# Nanobody mutations against a Pectobacterium acetyltransferase

The target is an acetyltransferase from Pectobacterium parmentieri.

Target sequence: MLSYGRTYITCESTGQAIGFIYLHDGHMEALFIYPDYHGQGVGKALVKIALSQYSRLTTDVNEQNTQAVGFYERIGFERVGRSEVDSQGRPYPLIHLRFRQH

Starting nanobody, numbered sequentially along the chain: EVQLLESGGGEVQPGGSLRLSCAASGFTFSDYIMSWYRQAPGKQREWVSVIFRRGFTGYAESVKGRFTISRDNAKNTLYLQMSSLRAEDTAVYYCARLSQHGSEASIDSWGQGTLVTVKP

Computed backbone of the complex, before any changes:
């Protein structure tokens, strides 16, 4: 069942949807923030809501995206692995991150 | 070259229905997350709905229960079935393709938009 173990959380400003986070069994499958709202703490807010629902939240970040890696580490995620290719088989290495338990 | 062409917009009475289509070309449609956005006069463009490669869907709260996103990968077409339309749904509706690197998704292509007008 495609919706089994899946959920999404939206963030709105003044009634307008400005971003979402898609989760599957405690893994962040997608995080999207509308560009006009970048740098305003929306990503942190969405991740904090996800953490309130999942004690073992994980995510994957392009190794070359050092800003995103730093963002997750500052929230409390730690590196737990690395892949040479992404989930689509493209040659973009991923850093596997997991929220630090306690 | 990536092309996204919306159609199906028009005028409709409150409570009415419309079905929007987005014809995609220039890429392997089934490999991409697809989404709908809209922009009302005087407002910023906002996310409406998303459909993932394997068919999972998500909706903005303002349209949940009234709009249905779907895709036909054989026809390279994205749909938005809109029902119970209200005046606040008046907007230009845009089809968008999302690229993804790890967990981060971003819009990499927009359609030209189709106007939906819900009469007062």
């Amino acid at each position: 069942m495609l919706s089994y173990g899946r959920t999404y959380i939206t963030c709105e400003s003044t009634g307008q949807a400005i971003g979402f986070i898609y989760l599957h069994d405690g893994h962040m499958e997608a995080l999207f923030i509308y560009p006009d709202y970048h740098g305003q703490g929306v990503g942190k807010a969405l991740v904090k809501i996800a953490l309130s629902q999942y004690s073992r939240l994980t995510t994957d970040v392009n190794e070359q995206n050092t800003q995103a890696v730093g963002f997750y580490e500052r929230i409390g995620f730690e590196r737990v692995g690395r892949s040479e290719v992404d989930s689509q088989g493209r040659p973009y290495p991923l850093i596997h991150l997991r929220f630090r338990q306690h | 070259e990536v092309q996204l062409l919306e159609s199906g917009g028009g005028e409709v009475q409150p409570g009415g229905s419309l079905r929007l289509s987005c014809a995609a070309s220039g890429f392997t449609f089934s490999d991409y997350i697809m989404s709908w956005y809209r922009q009302a006069p005087g407002k910023q463009r906002e996310w409406v709905s998303v459909i993932f490669r394997r068919g999972f869907t998500g909706y903005a709260e303002s349209v949940k229960g009234r709009f249905t996103i779907s895709r036909d990968n054989a026809k390279n077409t994205l749909y938005l079935q809109m029902s119970s339309l209200r005046a606040e749904d008046t907007a230009v509706y845009y089809c968008a393709r999302l690229s993804q690197h790890g967990s981060e998704a971003s819009i990499d292509s927009w359609g030209q938009g189709t106007l939906v007008t819900v009469k007062p």

All structures and binding effects here are computed, and none has been tested by experiment.

## CDR2 and the CDR3 backbone

Problem: What happens on changing the binder's phenylalanine 56 to aspartate, in CDR2?

Solution: Predicted binding is improved, and this becomes the best design so far. Phe56 lies against target Arg6, Thr7, Tyr8 and Tyr22. Asp56 covers less surface but adds a salt bridge to Arg6 and a hydrogen bond to Tyr22, while binder Arg54 pairs with target Glu29. These polar bonds seem to outweigh the lost packing.

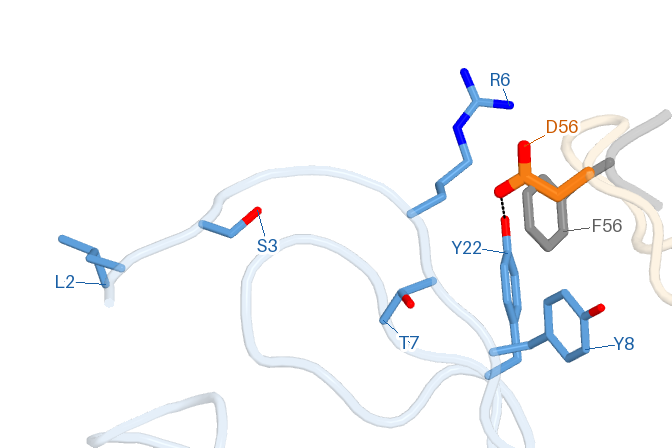
Phenylalanine 56 (old, gray) to aspartate (new, orange), with target Arg6, Thr7, Tyr8 and Tyr22 in blue. In every panel, a dashed line is a polar contact in that particular model; the text counts only contacts that most of the models share.

Problem: What about taking the new aspartate 56 to proline?

Solution: The variant ranks lower. Proline still touches target Arg6 but can form neither the salt bridge nor the hydrogen bond to target Tyr22. Asp56 stays.

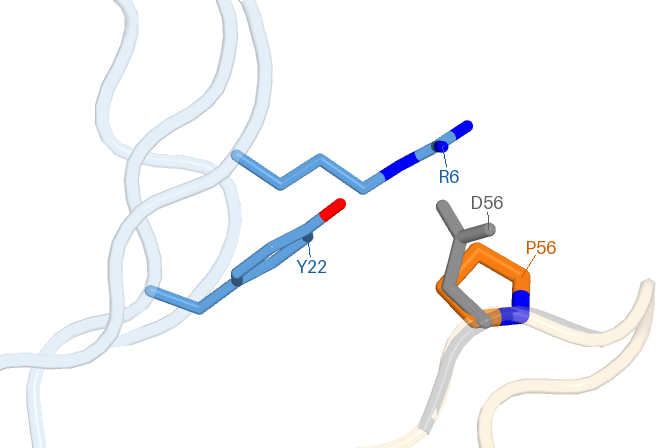
Aspartate 56 to proline near target Arg6 and Tyr22, with the old binder overlaid on the new pose.

Problem: How does alanine 105 to tryptophan, in CDR3, fare?

Solution: It is a far poorer predicted binder. Ala105 shares a backbone hydrogen bond with target Leu31, and such a close approach probably leaves no room for a large ring. The variant cannot be placed reliably on the target.

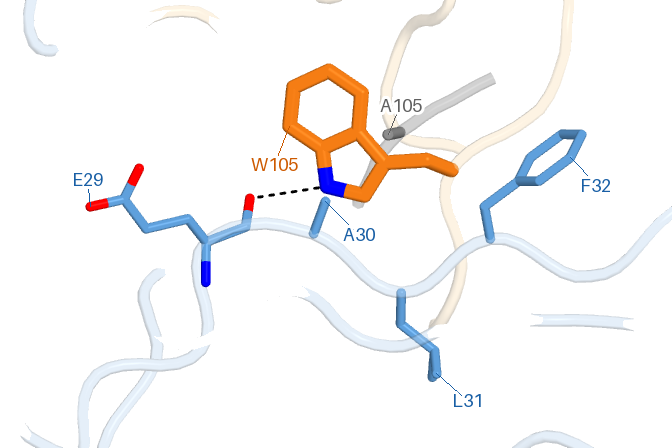
Alanine 105 to tryptophan, with target Glu29, Ala30, Leu31 and Phe32.

Problem: Back in CDR2, what does aspartate 56 to leucine do?

Solution: It is predicted to diminish binding sharply. Leucine rests against target Tyr22 without a hydrogen bond and loses target Arg6, while binder Arg54 parts from target Glu29. Leucine resembles aspartate in shape, which suggests that polarity matters here.

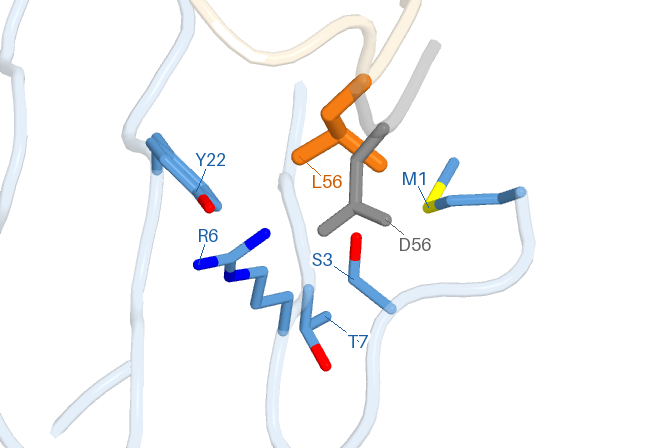
Aspartate 56 to leucine, with target Arg6, Thr7 and Tyr22.

## CDR3 side chains

Problem: What follows from changing serine 103 to isoleucine?

Solution: This step is predicted to boost binding, so Ile103 joins Asp56 in the best design so far. Serine's side-chain hydrogen bonds to target Thr59 and the backbones of Met28 and Asp60 disappear, but the backbone pairing with Leu31 and Asp60 survives. Isoleucine nestles among target Met28, Ala30, Leu31 and Tyr72, a largely hydrophobic group that apparently prefers a nonpolar partner.

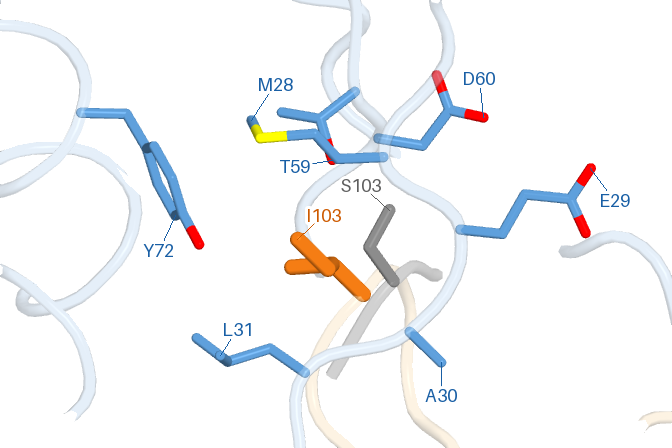
Serine 103 to isoleucine, with target Met28, Ala30, Leu31, Thr59, Asp60 and Tyr72.

Problem: What is the effect of serine 106 to leucine?

Solution: Predicted binding is greatly reduced. Ser106 only grazes target Phe32, and the leucine variant yields no dependable complex. The contacts do not explain so large a loss.

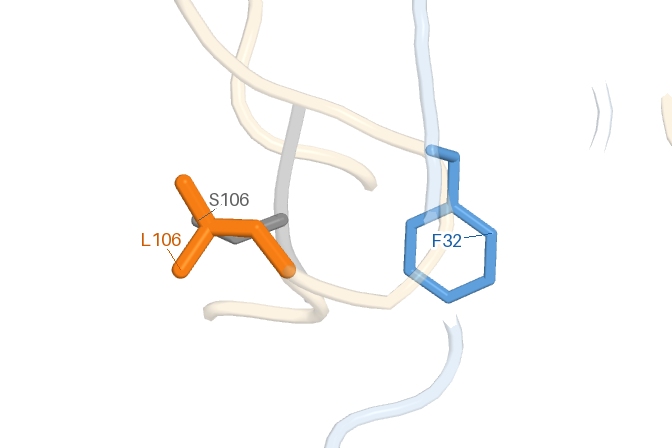
Serine 106 to leucine near target Phe32, overlaid on the earlier pose.

Problem: How does histidine 101 to threonine compare?

Solution: It ranks far lower. His101 lies against target Asn62 and Tyr92, whereas the shorter threonine reaches only Asn62. Losing the contact between the two rings may contribute, as may lost packing elsewhere, including binder Val50 against target Phe20.

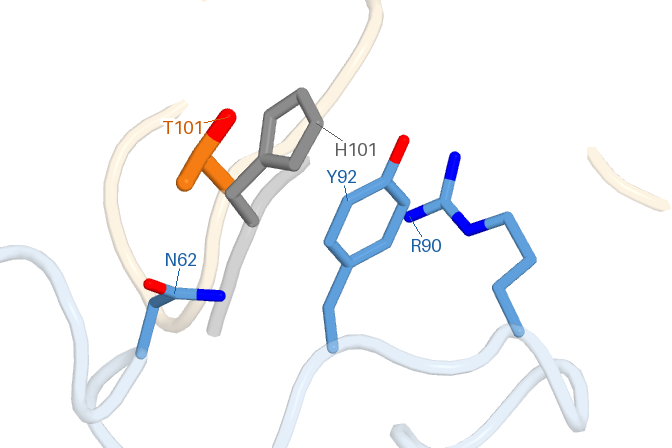
Histidine 101 to threonine, with target Asn62, Arg90 and Tyr92.

## CDR1 and CDR2

Problem: What does isoleucine 33 to arginine do in CDR1?

Solution: The result is expected to be a much weaker binder. Ile33 makes only faint contact with target Ala30, yet with arginine the binder's placement becomes uncertain. A long, charged side chain may be ill suited to this spot.

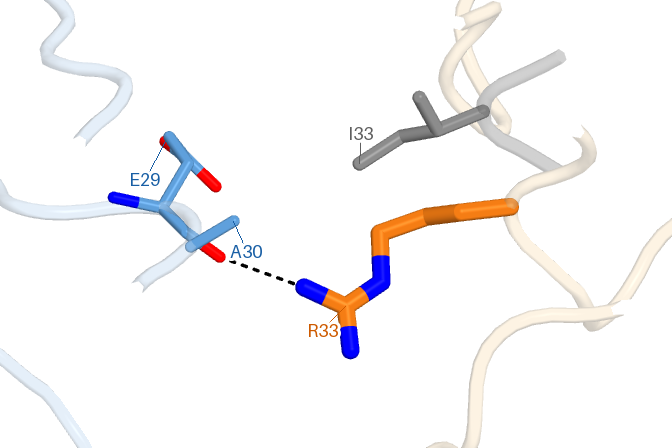
Isoleucine 33 to arginine, with target Glu29 and Ala30.

Problem: In CDR2, how does arginine 54 to serine fare?

Solution: Predicted binding is reduced. Arg54 stretches along target Tyr22, His24 and Glu29, forming a salt bridge with the last. Serine, short and neutral, merely brushes target Arg6 and Tyr22.

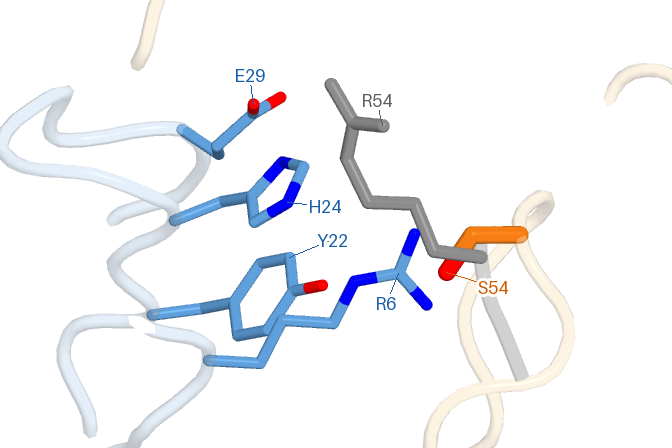
Arginine 54 to serine, with target Arg6, Tyr22, His24 and Glu29.

Problem: And arginine 54 to tyrosine?

Solution: This mutation ranks far lower than the best design so far. Tyrosine leans on target Arg6 and gives up arginine's contacts. With both a small and a large neutral replacement falling behind, a positive charge that reaches target Glu29 seems important.

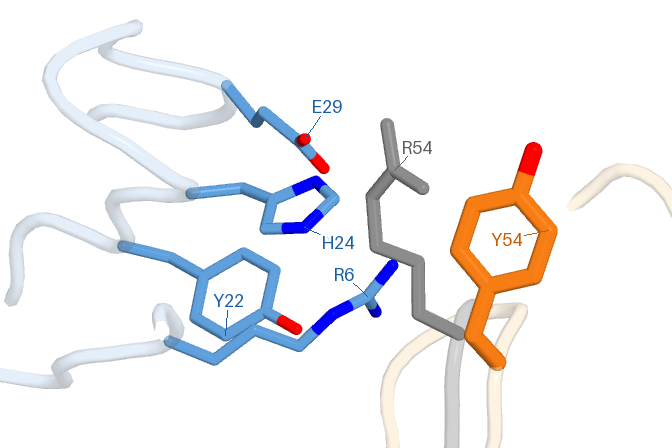
Arginine 54 to tyrosine, with target Arg6, Tyr22, His24 and Glu29.

Problem: What comes of phenylalanine 52 to tryptophan, also in CDR2?

Solution: It is a much poorer predicted binder. Tryptophan keeps phenylalanine's contacts with target Phe20 and Tyr22 and adds Tyr8 and Ala30, but binder Tyr59 loses its backbone hydrogen bond to target Tyr8. The larger ring may disturb the surrounding fit even as it touches more of the target.

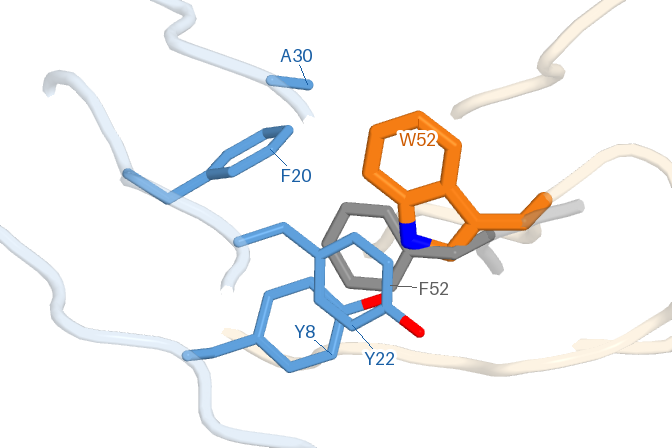
Phenylalanine 52 to tryptophan, with target Tyr8, Phe20, Tyr22 and Ala30.

Problem: Further along CDR2, what about glycine 58 to tryptophan?

Solution: Predicted binding falls steeply. Gly58 just reaches target Tyr8, and the variant has no trustworthy bound arrangement. Putting a bulky side chain where there is none could crowd the interface or strain the backbone.

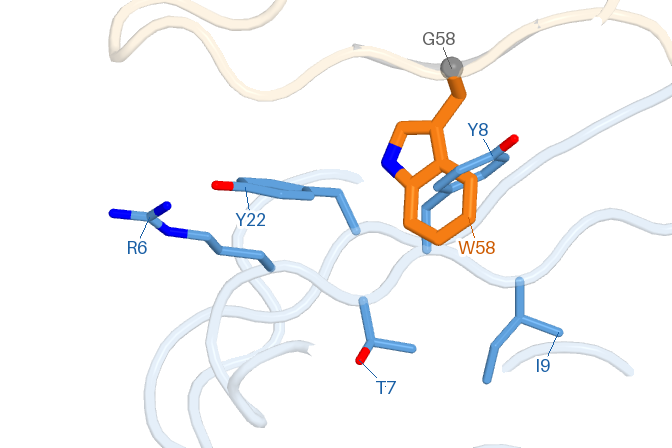
Glycine 58 to tryptophan near target Arg6, Tyr8 and Tyr22, overlaid on the earlier pose.

Problem: Returning to CDR1, how does isoleucine 33 to asparagine do?

Solution: It ranks far lower. As with arginine, no reliable complex emerges. Isoleucine's light touch on target Ala30 explains little, but both polar replacements may remove hydrophobic support for the binder's own loops.

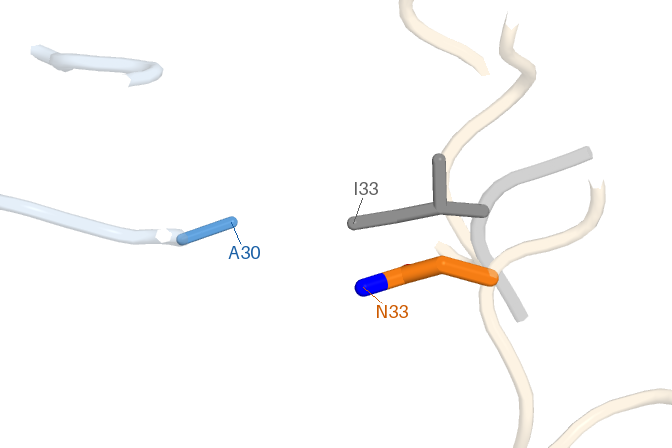
Isoleucine 33 to asparagine, with target Ala30.

Problem: With Ile103 now present, what does aspartate 56 to proline do in CDR2?

Solution: It is predicted to diminish binding greatly. In the best design so far, Asp56 touches target Tyr22 and hydrogen-bonds to it. Proline cannot supply that bond and restricts the backbone, and this time the bound position is uncertain.

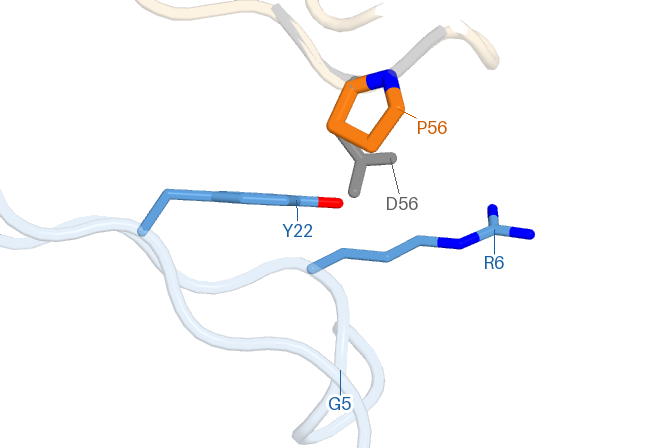
Aspartate 56 to proline near target Gly5, Arg6 and Tyr22, overlaid on the earlier pose.

Problem: What about aspartate 56 to tyrosine?

Solution: The variant is expected to be a far weaker binder. Tyrosine trades target Tyr22 for contact with Arg6, and binder Arg54 loses its salt bridge to target Glu29. That bridge is also absent with phenylalanine, leucine and proline, so Asp56 may help position Arg54.

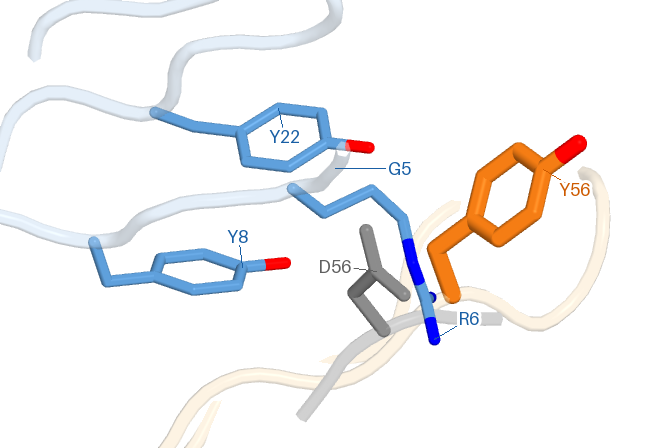
Aspartate 56 to tyrosine, with target Gly5, Arg6, Tyr8 and Tyr22.

## Around target Phe20 and Phe32

Problem: What happens with isoleucine 107 to tryptophan, in CDR3?

Solution: Predicted binding is much reduced. Ile107 sits against target Phe32, whereas tryptophan meets target Asn65 and the binder shifts. Binder Asp31 gains a salt bridge to target Arg90, but binder Tyr59 loses its bond to target Tyr8. The ring is probably too large for the original fit.

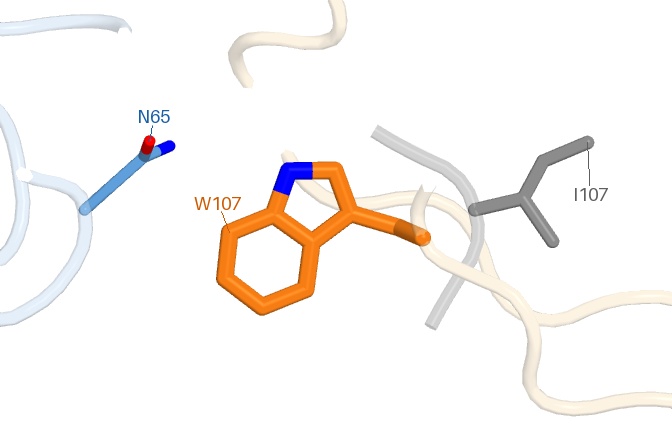
Isoleucine 107 to tryptophan near target Asn65, with the old binder overlaid on the new pose.

Problem: How does leucine 98 to isoleucine, also in CDR3, compare?

Solution: Predicted binding is essentially unchanged, and Leu98 stays. Leucine contacts target Phe20 and Phe32, while its isomer only skims Phe20, so this packing appears to contribute little.

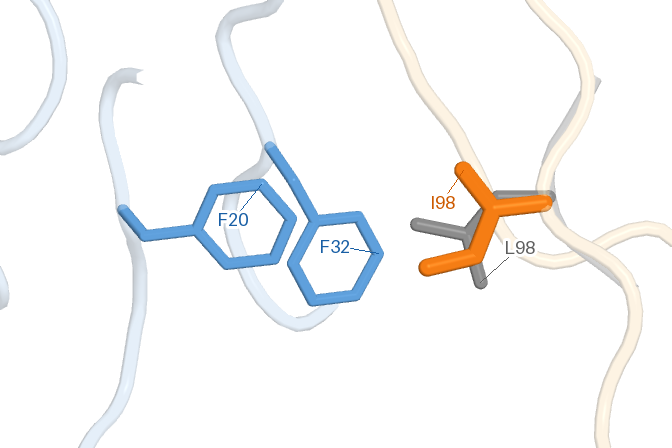
Leucine 98 to isoleucine, with target Phe20 and Phe32.

Problem: What does phenylalanine 52 to arginine do in CDR2?

Solution: This step ranks far lower. Phe52 meets target Phe20 and Tyr22, and the arginine variant finds no convincing placement. A flexible, charged side chain is probably a poor substitute for a compact ring on this aromatic surface.

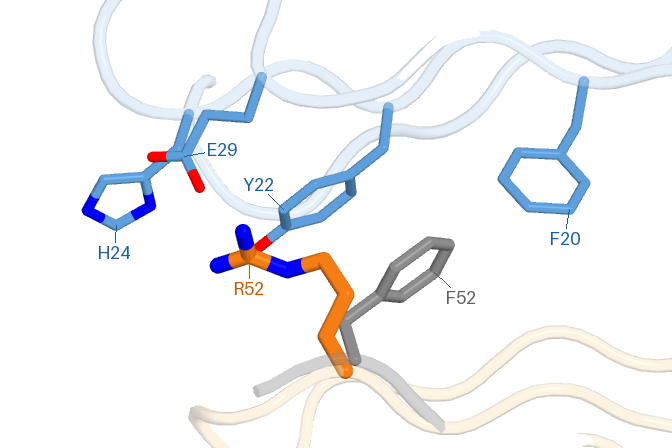
Phenylalanine 52 to arginine near target Phe20, Tyr22, His24 and Glu29, overlaid on the earlier pose.

## The whole interface

The best design overall carries phenylalanine 56 to aspartate and serine 103 to isoleucine. It is a far better predicted binder than the start, and its interface is modeled with confidence.

Final sequence: EVQLLESGGGEVQPGGSLRLSCAASGFTFSDYIMSWYRQAPGKQREWVSVIFRRGDTGYAESVKGRFTISRDNAKNTLYLQMSSLRAEDTAVYYCARLSQHGIEASIDSWGQGTLVTVKP

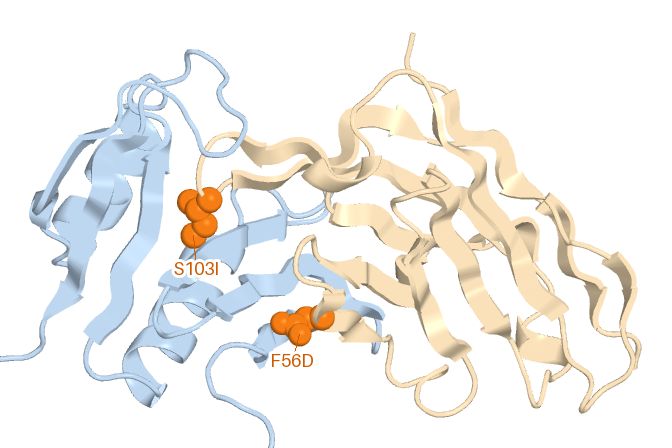
The final complex, with the target pale blue, the binder pale orange, and binder Asp56 and Ile103 as orange spheres.

In the binder's CDR3, the predictions favor hydrophobic isoleucine at 103 against target Met28, Ala30, Leu31 and Tyr72, with backbone hydrogen bonds from both 103 and a small residue at 105. They also favor histidine at 101 beside target Tyr92 and a medium aliphatic side chain at 107 against target Phe32. Position 98 accepts leucine or isoleucine.

In CDR2, they favor phenylalanine at 52 on target Phe20 and Tyr22, arginine at 54 paired with target Glu29, and aspartate at 56 hydrogen-bonded to target Tyr22. Binder framework residues Tyr37, Glu46 and Trp47 also touch the target, though no mutation tests them.

The predictions argue against tryptophan at 52, 58, 105 or 107, arginine at 52, threonine at 101, leucine at 106, polar residues at 33, and removing the charge at 54 or 56. Even positions that hardly meet the target, such as 33, 58 and 106, should not be assumed free to change.